Substitutions in a nanobody directed at a TIGR02444 family protein

The starting design was a 114-residue nanobody, modelled with all three CDR loops against a mostly helical surface of a TIGR02444 family protein from Pseudomonadota. All structures and binding effects described here were computed, not measured. Residues are numbered sequentially along each chain, without an antibody numbering scheme.

Target: MRLAVFAAGTMLALVAQAQSAPSRYEFDRPQLLAQQLLWGVVHGVRLLGMACHRRGDQAAALAYVAWLDQQWPRIRAAERELSRHYFDREQVPMEAIDAALKLRPALERPDSELGEACATLPAALATPRYDLERYYQEKLKQ

Starting design: QVQLVESGGGLVQVGGSLRLSCVVSGSVPRLFLMGWYRQAPGKRREMVADILDEVSIRYAGSVKGRFTISRDNAKKTSYLQMNNVKPEDTGVYYCRLGNSLSYWGQGTQVTVSS

This is the structural model for those sequences.
Amino acid sequence: MRLAVFAAGTMLALVAQAQSAPSRYEFDRPQLLAQQLLWGVVHGVRLLGMACHRRGDQAAALAYVAWLDQQWPRIRAAERELSRHYFDREQVPMEAIDAALKLRPALERPDSELGEACATLPAALATPRYDLERYYQEKLKQ
Amino acid sequence: QVQLVESGGGLVQVGGSLRLSCVVSGSVPRLFLMGWYRQAPGKRREMVADILDEVSIRYAGSVKGRFTISRDNAKKTSYLQMNNVKPEDTGVYYCRLGNSLSYWGQGTQVTVSS
Repeated sequence: MRLAVFAAGTMLALVAQAQSAPSRYEFDRPQLLAQQLLWGVVHGVRLLGMACHRRGDQAAALAYVAWLDQQWPRIRAAERELSRHYFDREQVPMEAIDAALKLRPALERPDSELGEACATLPAALATPRYDLERYYQEKLKQ
Repeated sequence: QVQLVESGGGLVQVGGSLRLSCVVSGSVPRLFLMGWYRQAPGKRREMVADILDEVSIRYAGSVKGRFTISRDNAKKTSYLQMNNVKPEDTGVYYCRLGNSLSYWGQGTQVTVSS
């Protein structure tokens, strides 16, 4: 695991988590792999967004929710495909997909240490790097 | 065409209980951040409680331990259980849905009497 946790706050750590090579990823199926990797990004942003909400950072919480809503078509497509792949169902709880991909259930840092990450979250989510359709298409072509 | 309709308001005695409901209708198939706000006469609207998904809940300090927010996603409904109410809880209570846009209900009056 890369120790990029020191740079650019929580967003780089989330990408590093998604780039782990867990045994449950389908590396020889490009469409499925792209959705598995995308789910890792969604998972990490969700963990941070919820933590920022718990901290009382309303701007971060609202930015996270706006991002979810804007990205929902891509997230829903990944949810459907991963639900079918792992559970033979059209939809399962997001936590079930997280577990199937062996994603961590919580951030490594406590909520009290997330002030800077929460402060930067609104700006980070507004960048093209968190346009999930772009992310999906880039990963699909790799 | 998202609509939020609050209900359950009314007159309640100091120390009593009241349960508010907020039903979301329209074409919002996902409910991310649901909240309750209140506005007393002559004051600004303030957050009372909100719930992000089903796991991240916040309360204003003045209501912690007395109020409980919950949600039923199948019914597209948020609830605010108000226990041990005080005169300062008097006001109009508004439901909020926070997605890309914030949506607000029309409000329901709660009046706490001695």

In CDR1, R30, F32 and L33 covered a patch formed by target V65, L68, D69 and W72. In CDR2, D50, S56 and R58 hydrogen-bonded to target H53, while L52 and V55 lay against target M50. CDR3 met target D69 through N99 and S100. Each variant was built from, and compared with, the best design so far, termed the parent.

R58Y replaced an arginine that hydrogen-bonded to target H53 and Q58 and touched G56. The variant was predicted to be strongly affinity-lowering. No reliable pose emerged, possibly because a rigid phenol could not reproduce the arginine's polar contacts.

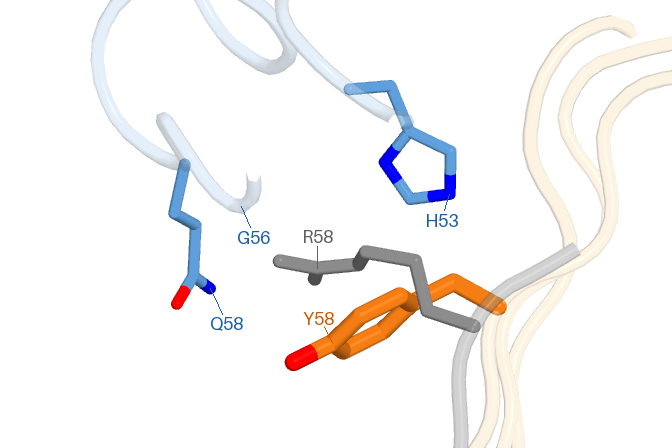
R58Y beside target H53, G56 and Q58, with the old side chain gray, the new one orange and target residues blue. These views use one predicted model apiece and draw its polar contacts as dashes; the discussion ignores those that don't recur across predictions.

L52R changed a leucine nestled against target M50, H53 and Y64. Once it was introduced, the modelled interaction weakened sharply. The binder could not be placed with confidence, suggesting that this largely nonpolar site accommodated a charge poorly.

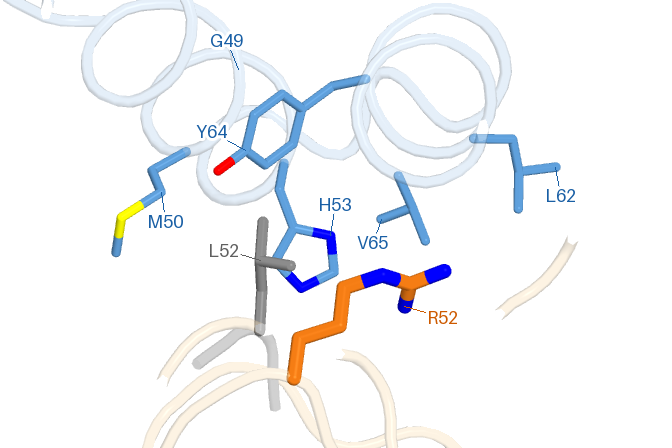
L52R among target G49, M50, H53, L62, Y64 and V65.

F32I exchanged a ring resting on target V65, L68, D69 and W72 for a smaller, branched side chain. With the binder carrying it, predicted affinity rose, and the variant became the parent. I32 kept those contacts except W72. Elsewhere, binder S56 reached target M50 and binder R58 left target G56. These shifts did not clearly explain the gain.

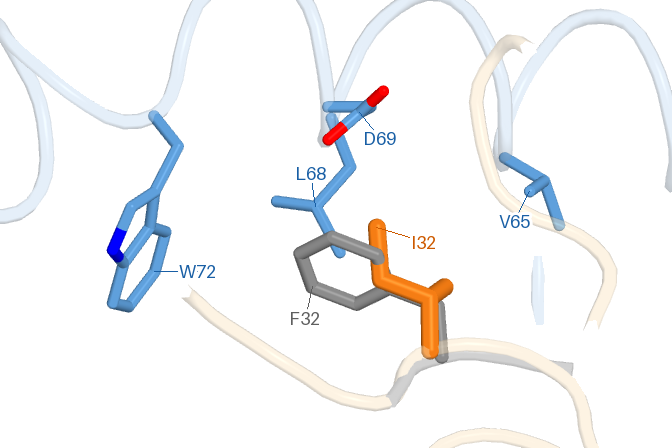
F32I with target V65, L68, D69 and W72.

N99D + S100Y altered both CDR3 residues lying against target D69, to which the serine hydrogen-bonded through backbone and side chain. The computed call was that binding was far down. No dependable pose was found. Repulsion between binder D99 and target D69, or replacement of the small serine by a bulky ring, could have been responsible.

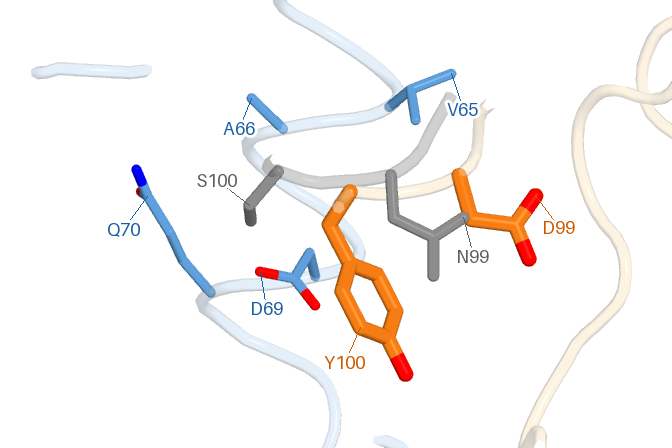
N99D + S100Y near target V65, A66, D69 and Q70.

I32M + D50A replaced the isoleucine on target V65, L68 and D69 and an aspartate hydrogen-bonded to target H53. Given this pair, greatly diminished binding was expected. The pose was uncertain. Alanine cannot supply the aspartate's hydrogen bond, a plausible cause, although the methionine's effect was not separated.

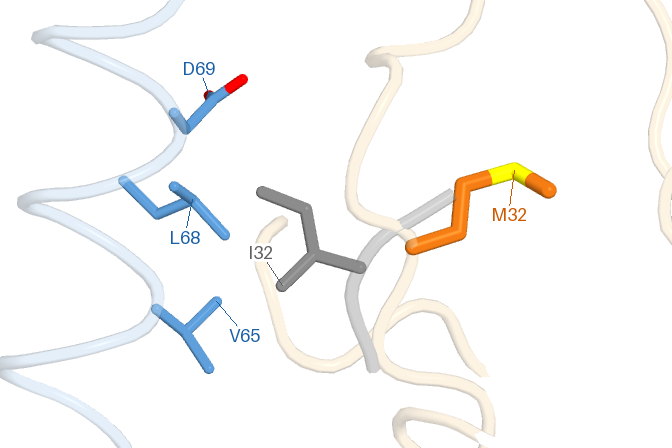
I32M laid onto the parent's pose, with target V65, L68 and D69.

G98E + N99F changed a glycine that grazed target V65 and the asparagine on target D69. Set against the parent, its predicted binding was far inferior. E98 reached target L62, but F99 only brushed target V65, A66 and D69. Binder I32 also lost target D69, and binder V55 lost target M50, so the larger side chains may have unseated the other loops.

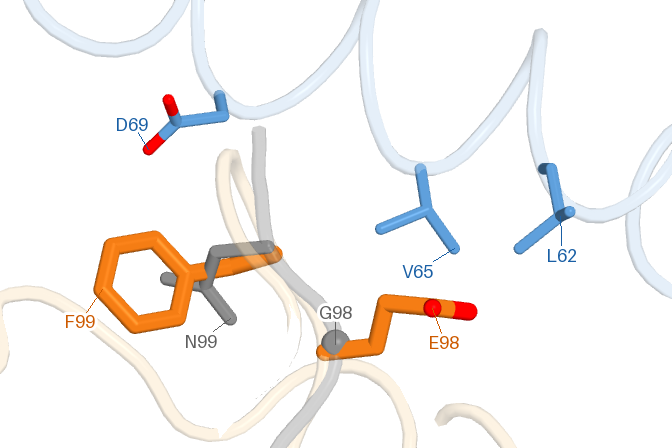
G98E + N99F with target L62, V65 and D69.

I32F + S102D reverted the isoleucine on target V65, L68 and D69 and replaced a serine with no persistent target contact. The variant was classed as affinity-lowering in the prediction. F32 regained target W72, while D102 found no stable partner. The direction agreed with the earlier F32I result, though the added charge might also have contributed.

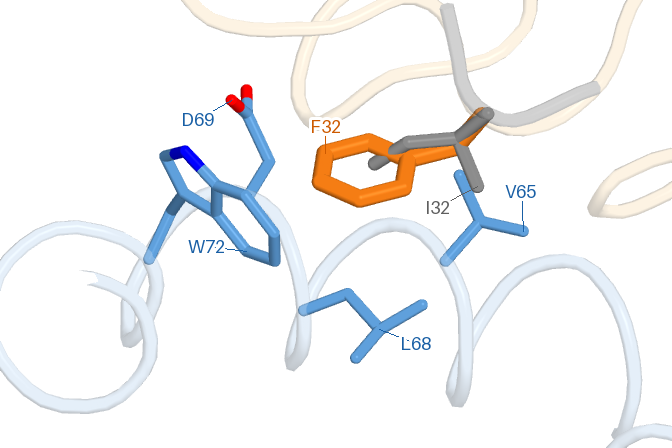
I32F beside target V65, L68, D69 and W72.

P29K + R30W changed a proline that skimmed target W72 and an arginine that leaned on it. With both introduced, the computed interaction weakened greatly. K29 nevertheless contacted target W72, and W30 spread across target L68, W72 and I75. The contacts, being broader than before, did not account for the loss.

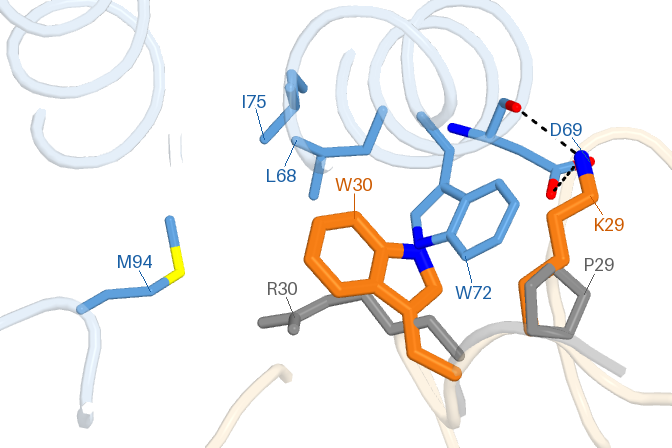
P29K + R30W with target L68, D69, W72, I75 and M94.

P29N + D53E replaced the same proline and lengthened a binder aspartate that formed a salt bridge with target R46 and a hydrogen bond with target Y64. Predicted affinity rose, and both substitutions were carried forward. N29 hydrogen-bonded to target D69 and rested on W72. E53 retained the aspartate's polar contacts and added packing against target M50, Y64 and L68. Either the new amide or the glutamate's extra methylene could have helped.

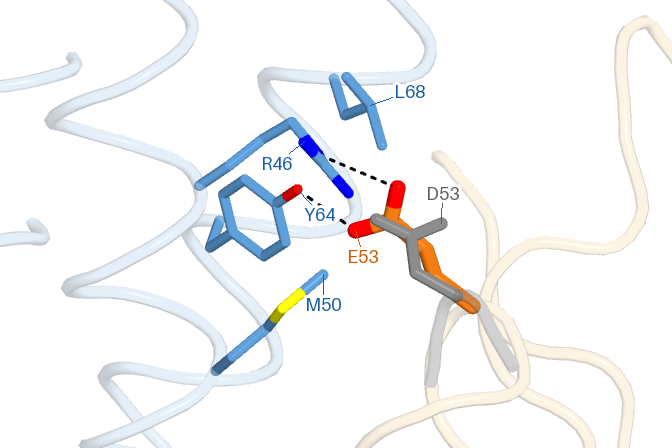
D53E among target R46, M50, Y64 and L68.

I32F + G98A again reverted the isoleucine on target V65, L68 and D69, now adding a methyl group to the glycine near V65. The modelled call was that binding was up, making this the parent. F32 recovered target W72, and A98 lightly touched target L62 and V65. Binder S100 gained target A66, while binder E53 lost target L68. Because phenylalanine had previously fared worse than isoleucine, the alanine may have helped by settling CDR3, or the preference at position 32 may have depended on its surroundings.

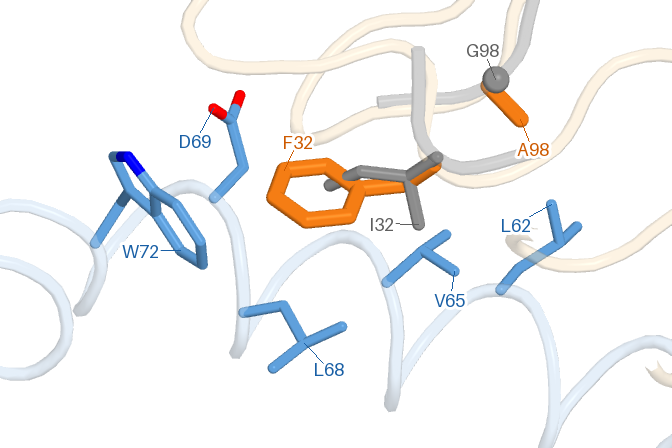
I32F + G98A with target L62, V65, L68, D69 and W72.

N29S + S56G shortened the asparagine hydrogen-bonded to the side chain and backbone of target D69 and removed a hydroxyl bonded to target H53. Predicted binding was about level with that of the parent, which was retained. S29 kept the bond to the target D69 side chain and the contact with W72, whereas G56 scarcely reached target M50 and H53. The lost hydrogen bonds appeared dispensable in this combination.

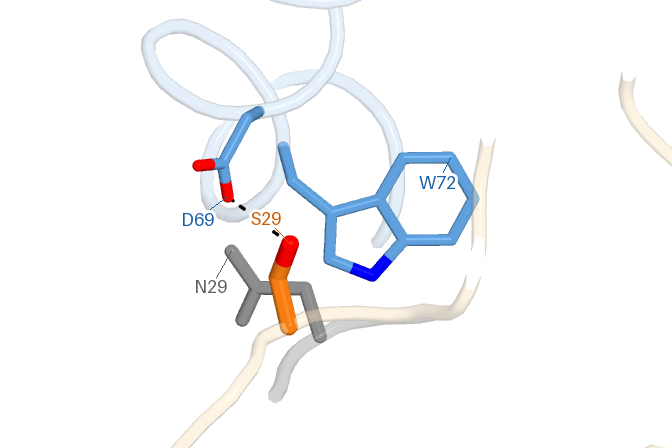
N29S beside target D69 and W72.

L52F + R58K changed the leucine on target M50, H53 and Y64 and the arginine bonded to target H53 and Q58. The pair was computed to be strongly affinity-lowering. F52 additionally reached target V65 and L68, but K58 touched target H53 and G56 without hydrogen bonding. Binder E53 also lost its contacts with target R46, M50 and Y64. Crowding by the ring and loss of the arginine's bonds were both plausible causes.

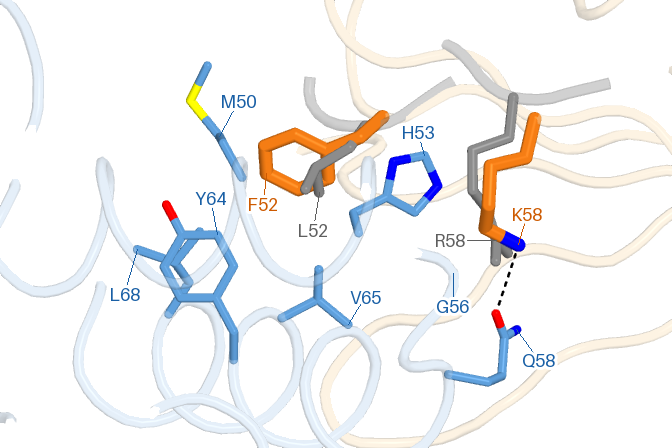
L52F + R58K with target M50, H53, G56, Q58, Y64, V65 and L68.

D50F + R58Q replaced two hydrogen-bond partners of target H53, the arginine also bonding to target Q58. Once these were introduced, the predicted interaction weakened severely. No trustworthy pose remained, probably reflecting disruption of the polar network around the histidine.

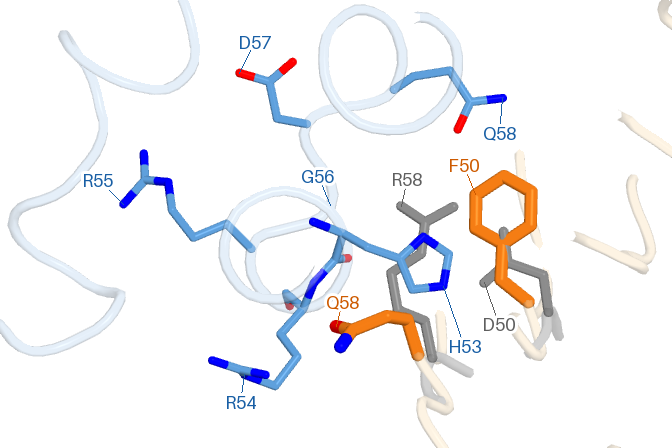
D50F + R58Q near target H53, R54, R55, G56, D57 and Q58.

N29G removed the side chain that bonded to target D69 and lay on W72. When the binder carried it, expected affinity fell. G29 made no lasting target contact, and binder S100 lost target A66. Together with the serine variant, this suggested that a small hydrogen-bonding side chain was useful here.

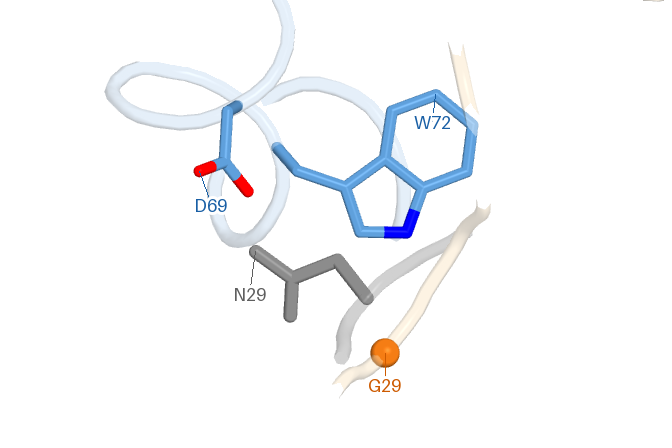
N29G with target D69 and W72.

I57T changed a residue in only marginal contact with target H53. The computed call was that binding was essentially flat, and the parent was kept. T57 was equally peripheral, which likely explained the tolerance.

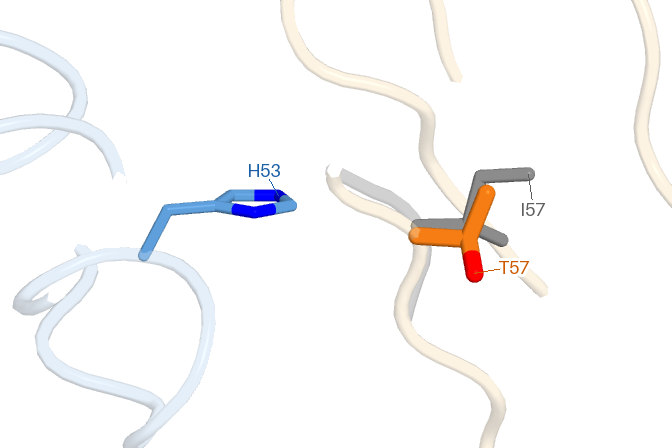
I57T beside target H53.

The best design overall carried P29N + D53E + G98A, with position 32 returned to phenylalanine. It was predicted to bind far better than the starting design, through a confidently modelled interface.

Final design: QVQLVESGGGLVQVGGSLRLSCVVSGSVNRLFLMGWYRQAPGKRREMVADILEEVSIRYAGSVKGRFTISRDNAKKTSYLQMNNVKPEDTGVYYCRLANSLSYWGQGTQVTVSS

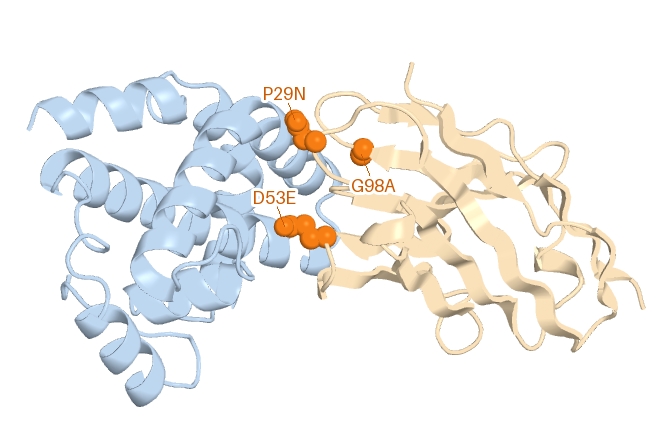
The final complex, with the target pale blue, the binder pale orange and side chains differing from the start as orange spheres.

The predictions favored a binder that surrounded target H53 with the polar side chains of D50 and R58, and placed a medium-sized hydrophobic residue, L52, against target M50 and Y64. They favored an acid at binder position 53 facing target R46, glutamate in the best design, and asparagine or serine at position 29 to hydrogen-bond to target D69. Binder position 32 suited a hydrophobic side chain over target V65 and L68, with phenylalanine doing best alongside a small A98. Binder R30 was best retained on target W72, as were binder N99 and S100 on target D69, whereas positions 56 and 57 tolerated the changes tried. The predictions disfavored charge or extra bulk at binder position 52, replacement of D50 or R58, and the combinations that put aromatic rings at 30, 99 or 100, even when these created new contacts.